An arginine on a helix of the target, an M1 family aminopeptidase from Hymenobacter, stands between a cluster of tyrosines and a hydrophobic patch. A nanobody is modelled across this site. Every structure and outcome here is a computed view of the interface, and none comes from a laboratory measurement.

Target sequence: MTHKWWSSGSFNDYNDWLNEAFAVYSSLLYIRSAGDTATYNRVLAKHTAAAAGAPALIGFQKEKYDYPTYRRVVYSKGTVVLAALHQRLGNEKFLTLLAATAAQKTATTEAFLALVEQTTGAENRAWLLALLKH

Starting nanobody: QVQLQESGGGLVQAGGSLRLSCAVSGSIFSIDDLGWYRQAPGKQREFVASIVSDGRTFYRDSVKGRFTISRDNAKNTVYLQMNSLKPEDTAVYYCNAEKIIDRYGLDTEEYWGQGTQVTVSS

Modelled complex:
């Protein structure tokens, strides 16, 4: 299961997006690389719809919500954030960031933000932080 | 195709306990999220508790510490142990199952039981 590559975050708080959204988006990237851009676009659009109006990812309190809402935040909103970051950075920088994130066994959102700053600059970190708080 | 049958409801005095059961027809292993909602007269149905197939549990804040959800996979049954019951817990309790039906985790089938009445007298 691709989930094994993305298992460094806690499964008990919003840092679980580092497991779940990363696994989802990696699967979408595989689908597109195999030539199925239509499925990539359709599934990303569904995640975008599921994320609309969902609570902010940073500061999300699992214990205040049901599992469907948890999935909207941790899986869908996280996937949309990764897709937006991918578009912003371009393919080469994003894939390098993704590989570094896995190799470093990045376990917290703050550590991921620090890695984004280290590898792509403070402006990208600030942009990403604002998106994660929205 | 998936059918849910609740049992264990009834009348109990405040401070008392009840255990609700939900029998799942078919394999409980095919259900990704299994749990309980409740609806009091004149109110919207609200989430109570659930257990995800990976063992994670979710609780509404007002029941946390008083209610415990568990599952017995051999019996295809989920339980809600309800302790320290209050009059505001009075509602029809519904078993709910959510099955993820696509490889991307976005499309689901949802199943409901018929409900079991819980009445907590003061």
């Amino acid at each position: 299961m691709t989930h094994k590559w993305w298992s460094s975050g806690s499964f008990n708080d919003y840092n679980d997006w580092l497991n779940e959204a990363f696994a989802v988006y990696s699967s979408l990237l595989y689908i597109r690389s195999a030539g199925d851009t239509a499925t990539y676009n359709r599934v990303l659009a569904k995640h975008t719809a599921a994320a609309a109006g969902a609570p902010a990812l940073i500061g999300f309190q699992k214990e205040k919500y049901d599992y469907p809402t948890y999935r909207r935040v941790v899986y869908s909103k996280g996937t949309v954030v990764l897709a937006a970051l991918h578009q912003r950075l371009g393919n080469e920088k994003f894939l390098t960031l993704l590989a570094a994130t896995a190799a470093q066994k990045t376990a917290t959102t703050e550590a991921f933000l620090a890695l984004v700053e280290q590898t792509t600059g403070a402006e990208n970190r600030a942009w990403l932080l604002a998106l994660l708080k929205h | 195709q998936v059918q849910l049958q609740e049992s264990g409801g009834g009348l109990v005095q405040a401070g008392g306990s009840l255990r609700l059961s939900c029998a799942v027809s078919g394999s409980i292993f095919s259900i990704d999220d299994l749990g309980w909602y409740r609806q009091a007269p004149g109110k919207q149905r609200e989430f109570v508790a659930s257990i995800v197939s990976d063992g994670r549990t979710f609780y509404r804040d007002s029941v946390k510490g008083r209610f415990t959800i568990s599952r017995d996979n051999a019996k295809n049954t989920v339980y809600l142990q309800m302790n320290s019951l209050k009059p505001e817990d009075t509602a029809v309790y519904y078993c709910n199952a959510e099955k993820i039906i696509d490889r991307y985790g976005l499309d689901t089938e949802e199943y409901w039981g018929q409900g079991t009445q819980v009445t907590v007298s003061s």

Numbering is sequential along each chain rather than by antibody convention, and that target arginine is Arg71. The binder's CDR3 loop lies against it and reaches target Ile31, Val43, Lys46 and His47, while CDR1 and CDR2 gather around target Tyr67. Each step makes swaps in the incumbent, the best binder design so far.

Q: What does V52I/F58Y/Y59K do in CDR2?

A: Computed binding goes down sharply. Binder Val52 and Phe58 originally rest on target Tyr67, with Phe58 also meeting target Lys62 and Tyr70, while binder Tyr59 grazes target Glu63. The variant cannot be placed reliably, so contacts cannot show whether the added bulk, hydroxyl or charge is responsible.

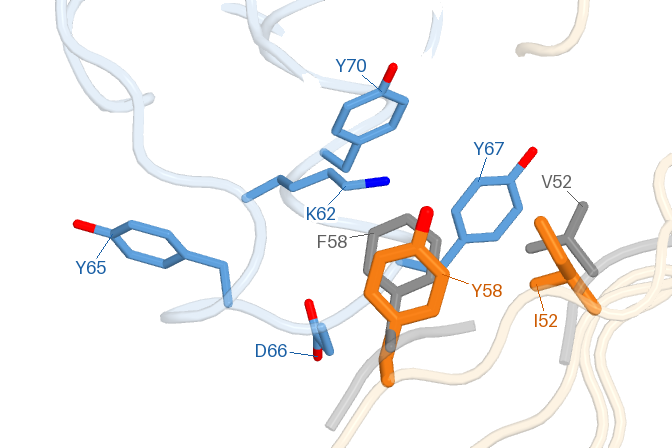
F58Y and V52I near target Lys62, Tyr67 and Tyr70, with old side chains gray, new ones orange and target residues blue. Throughout, dashed lines are the polar contacts of just the one model drawn; a bond that most other predictions lack is treated as absent in the text.

Q: How does R56Y/T57F, also in CDR2, fare?

A: It is a far poorer predicted binder, with no dependable pose. In the incumbent, Arg56 forms a salt bridge with target Asp16 and a hydrogen bond with target Tyr70, and Thr57 makes a backbone hydrogen bond to target Lys62. Tyrosine cannot supply arginine's charge, which may explain part of the drop.

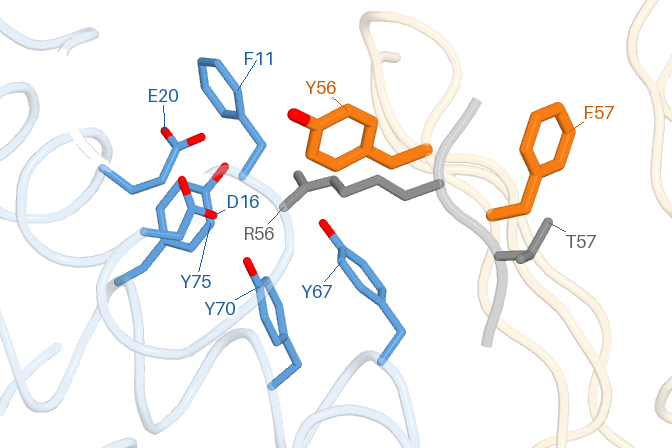
R56Y and T57F near target Asp16, Glu20 and Tyr70.

Q: What about V52I/Y104F/E110Q, spanning CDR2 and CDR3?

A: Computed binding goes up, and this becomes the incumbent. Binder Phe104 keeps tyrosine's contacts with target Ile31 and Val43 and adds Leu28, suggesting that this greasy patch prefers a ring without a hydroxyl. Binder Ile52 stays on target Tyr67, and position 110 makes no lasting contact either way. Binder Asp61 gains target Lys64, while binder Gly105 loses its backbone bond to target Arg71. No swap can take sole credit.

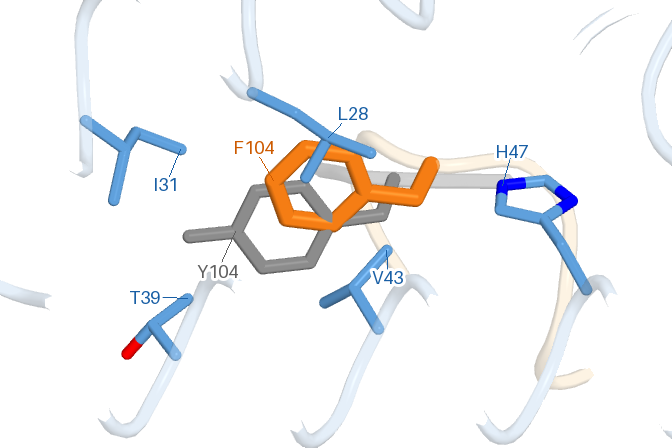
Y104F among target Leu28, Ile31 and Val43.

Q: Does I52V/L106I, in the same loops, make a difference?

A: Computed binding holds about level, so the incumbent stays. Binder Val52 still meets target Tyr67, and binder Ile106 lies on target Lys46 and His47 as leucine does. Both positions seem to tolerate similar aliphatic side chains.

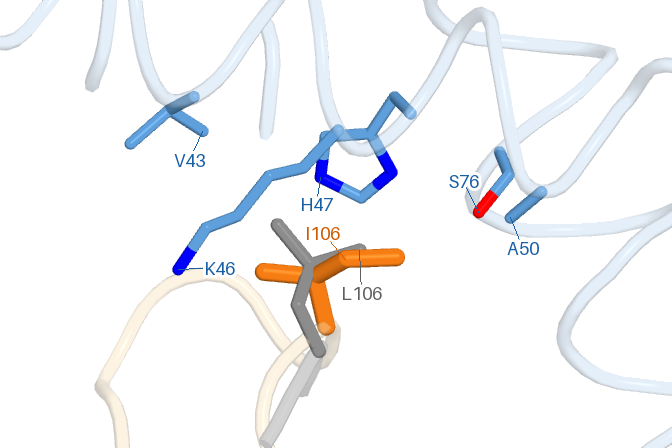
L106I beside target Val43, Lys46 and His47.

Q: What follows from D32V/T57W/T108E, a swap in each CDR?

A: The result is a much poorer predicted binder. Binder Val32 loses aspartate's light touch on target Tyr67, but binder Trp57 keeps the backbone bond to target Lys62. Binder Glu108 and Arg56 even gain salt bridges, to target Arg71 and Glu20 respectively. The contacts do not explain the fall.

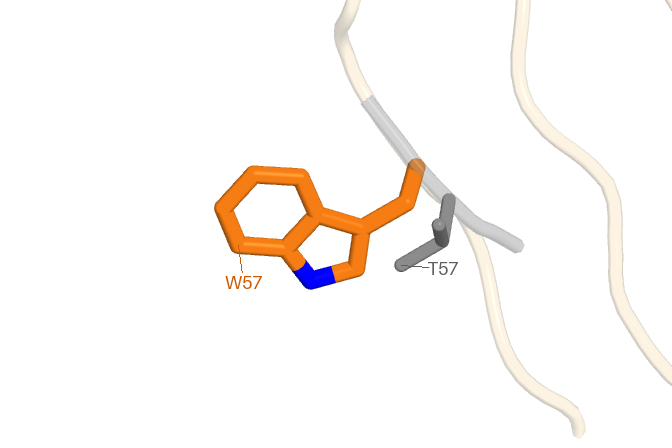
T57W, with no target residue near enough to draw.

Q: How does CDR3 take E98D/R103L?

A: Computed binding goes down steeply. Binder Glu98 forms a salt bridge with target Arg71, which Asp98 loses, probably because it is one carbon shorter. Binder Leu103 also gives up arginine's faint contact with target Met1 and Ile31. The bridge is the likelier cause: a matching charge needs enough reach.

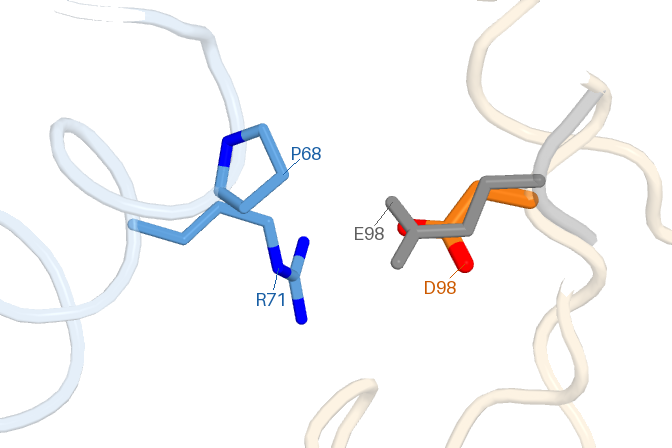
E98D near target Pro68 and Arg71.

Q: What happens with G105Q/T108W, both enlarging CDR3 residues?

A: This is a poorer predicted binder. Binder Gly105 only brushes target Arg71, whereas Gln105 hydrogen bonds to target Arg42, leans on target Val43 and makes a backbone bond to target Lys46. Binder Trp108, like threonine, hardly meets target Arg71. The added contacts leave the decline unexplained, though stripping water from a polar amide can be costly.

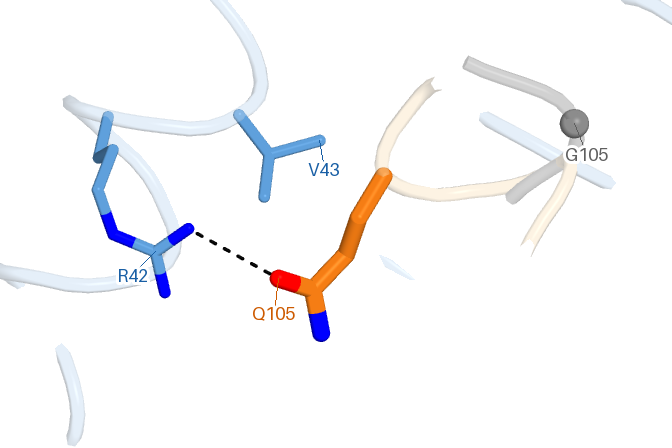
G105Q near target Arg42 and Val43, with the old binder overlaid on the new pose.

Q: And I100D/R103L/F104Y, in the same loop?

A: Computed binding goes far down, and no trustworthy pose emerges. The incumbent's Ile100 rests against target Arg71, its Arg103 is peripheral, and its Phe104 covers the hydrophobic patch. Aspartate might seem a natural partner for arginine, but making two nonpolar contacts more polar plausibly costs more than the charge offers.

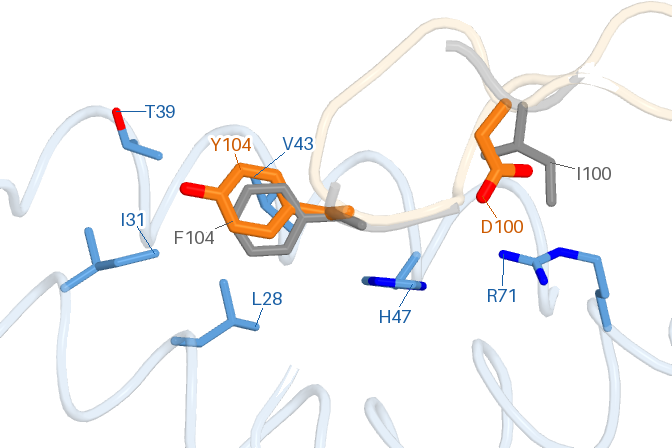
F104Y and I100D with target Leu28, Ile31, Val43 and Arg71.

Q: Where does Y59I/F104W, in CDR2 and CDR3, lead?

A: It gives a better predicted binder, and both swaps carry forward. Binder Trp104 retains target Leu28, Ile31 and Val43 and extends to Ser27. Binder Ile59 remains marginal beside target Glu63, and binder Asp61 leaves target Lys64. The broader indole probably covers the patch more fully, although its effect is not isolated.

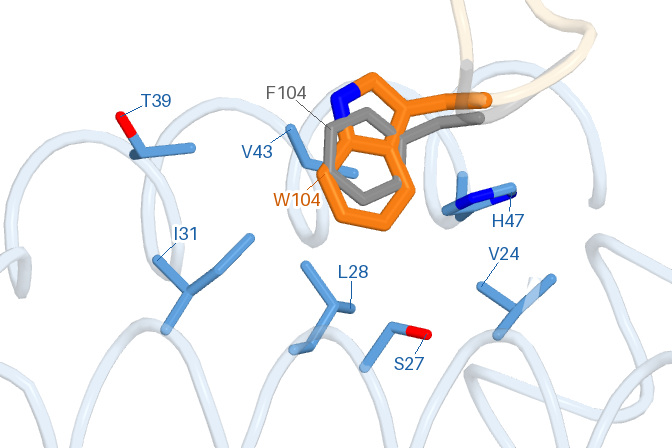
F104W among target Ser27, Leu28, Ile31 and Val43.

Q: What comes of D33N/G105F, in CDR1 and CDR3?

A: Computed binding goes up, making this the incumbent. Binder Asn33 sits on target Tyr67 just as aspartate does. Binder Phe105 presses against target Arg71 and Tyr75, where glycine offers almost nothing. An aromatic face suits both a flat, positive guanidinium group and another ring, so this may be the main gain.

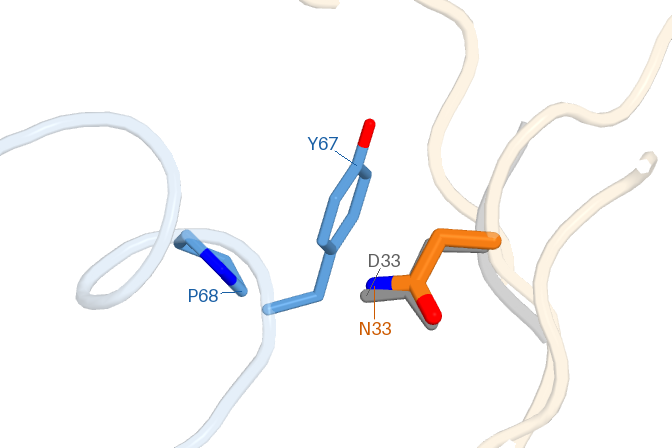
D33N beside target Tyr67 and Pro68.

Q: How does F58Y/I100F, in CDR2 and CDR3, compare?

A: It is a poorer predicted binder. Binder Tyr58 keeps target Lys62, Tyr67 and Tyr70, and binder Phe100 keeps target Arg71. Elsewhere, binder Arg56 trades its bond to target Tyr70 for a bridge to target Glu20, and binder Trp104 slips off target Val24. The larger side chains may nudge the overall fit.

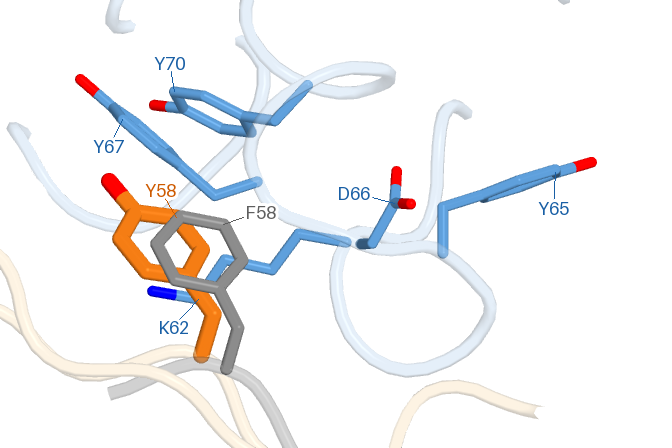
F58Y with target Lys62, Tyr67 and Tyr70.

Q: What is the effect of S50F/D107R, in those same loops?

A: Computed binding goes down. Binder Arg107 loses aspartate's salt bridge to target Lys46, as expected when like charges meet. Binder Phe50 only skims target Tyr67, as serine does, and binder Ile100 comes away from target Arg71. The charge reversal is a plausible cause.

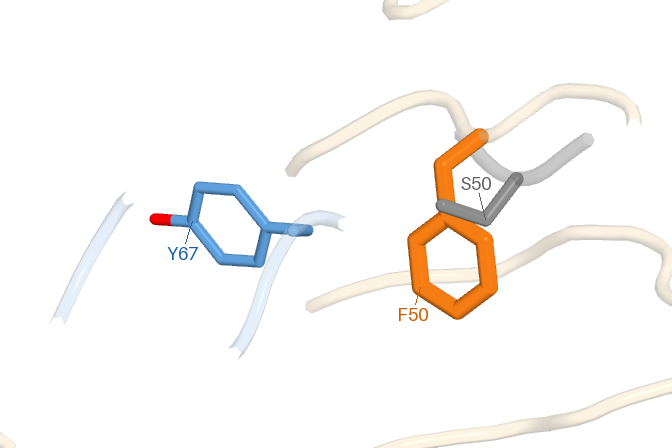
S50F near target Tyr67.

Q: What if I59Y/W104Y/F105G restores the starting residues at these positions?

A: The design becomes a far poorer predicted binder. The incumbent's Trp104 spans target Val24, Ser27, Leu28, Ile31 and Val43, of which tyrosine keeps only Ile31 and Val43. Binder Gly105 surrenders the packing against target Arg71 and Tyr75. Binder position 59 stays marginal, which points to the CDR3 rings as the important loss.

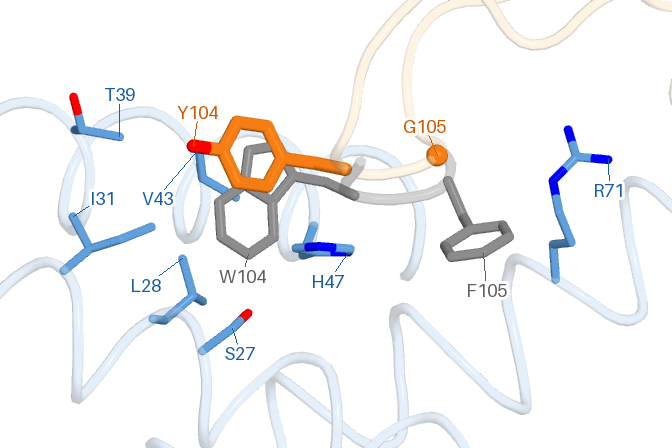
W104Y and F105G with target Leu28, Ile31, Val43 and Arg71.

Q: How does N33D/F58M, in CDR1 and CDR2, turn out?

A: Computed binding goes down a long way. Binder Asp33 stays on target Tyr67, while binder Met58 holds target Tyr67 and Tyr70 but loses Lys62. Binder Arg56 and Thr57 also lose their polar links to target Asp16, Tyr70 and Lys62, although CDR3 gains contacts. A rigid ring at binder position 58 may brace CDR2 better than flexible methionine.

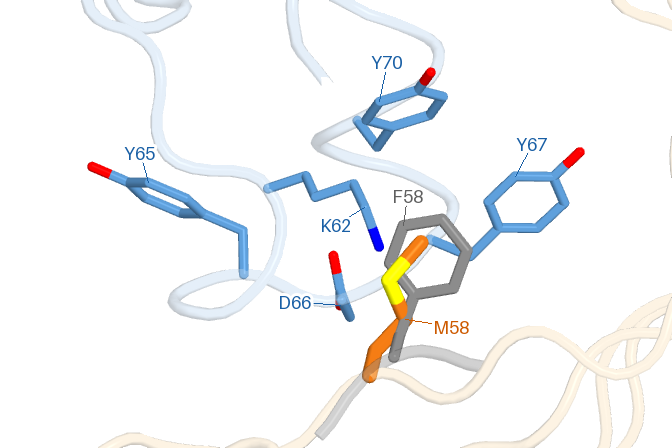
F58M with target Lys62, Tyr67 and Tyr70.

Q: What does I101L/R103P/L106V do within CDR3?

A: It yields a better predicted binder, which becomes the incumbent. Binder Leu101 and Pro103 have no stable target contact, and binder Val106 keeps leucine's place on target Lys46 and His47. Binder Trp104 exchanges packing on target Ser27 and Ile31 for a hydrogen bond to Ser27 and contact with target Thr39. Binder Tyr37 reaches target Asp66, while binder Arg56 loses its bond to target Tyr70. Proline may shape the loop favorably, but the swaps are not tested separately.

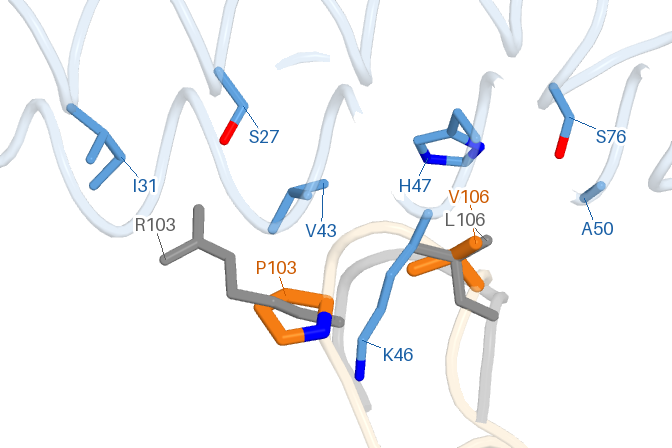
L106V and R103P near target Ser27, Ile31, Lys46 and His47.

Q: What about E98A/F105P/D107T, also in CDR3?

A: Computed binding goes down heavily. Binder Ala98 loses the bridge to target Arg71, and binder Thr107 replaces the bridge to target Lys46 with a hydrogen bond. Binder Pro105 still meets target Tyr75 but trades packing on target Arg71 for a backbone bond. Binder Asp32 picks up a bridge to that arginine, apparently too little to compensate.

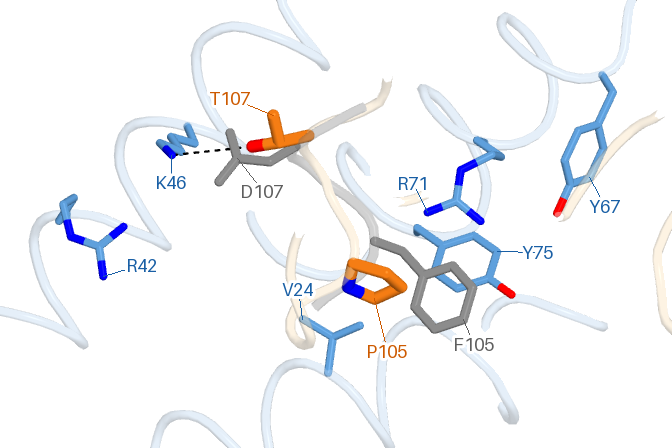
F105P and D107T with target Lys46, Arg71 and Tyr75.

The best design overall is the incumbent formed by I101L/R103P/L106V. It differs from the start by D33N/V52I/Y59I/I101L/R103P/Y104W/G105F/L106V/E110Q and is a far better predicted binder, with a confidently modelled interface.

Final nanobody: QVQLQESGGGLVQAGGSLRLSCAVSGSIFSIDNLGWYRQAPGKQREFVASIISDGRTFIRDSVKGRFTISRDNAKNTVYLQMNSLKPEDTAVYYCNAEKILDPWFVDTEQYWGQGTQVTVSS

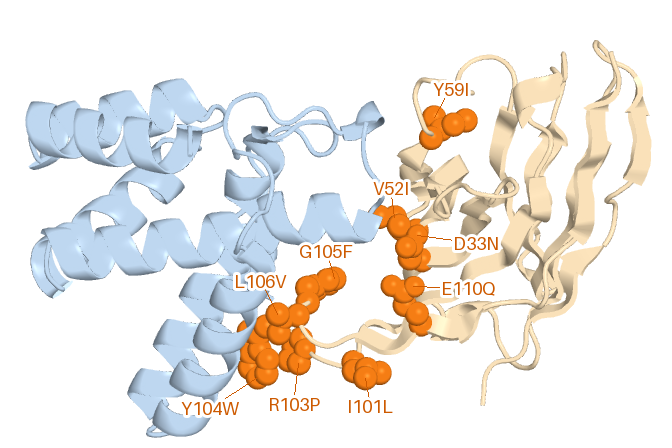
The whole final complex, with the target pale blue, the binder pale orange and side chains that differ from the start as orange spheres.

In CDR3, the predictions favor tryptophan at binder position 104, covering target Val24, Leu28, Thr39 and Val43 and hydrogen bonding to target Ser27. Around target Arg71 they favor a long acid, an aliphatic side chain and an aromatic ring, supplied by binder Glu98, Ile100 and Phe105. Target Lys46 is best met by an acid at binder position 107 and a branched aliphatic residue at 106.

Across the site, they favor binder Phe58 against target Lys62, Tyr67 and Tyr70, valine or isoleucine at binder position 52, and binder Arg56 facing target Asp16. The framework rings Tyr37 and Phe47 add contact around target Asp66.

Since the swaps come in groups, these preferences are inferences. The predictions argue against shortening, removing or reversing the acids that form salt bridges, shrinking the CDR3 rings, adding hydroxyls to the contacting phenylalanines, and putting bulky aromatics at binder positions 50, 57 or 108.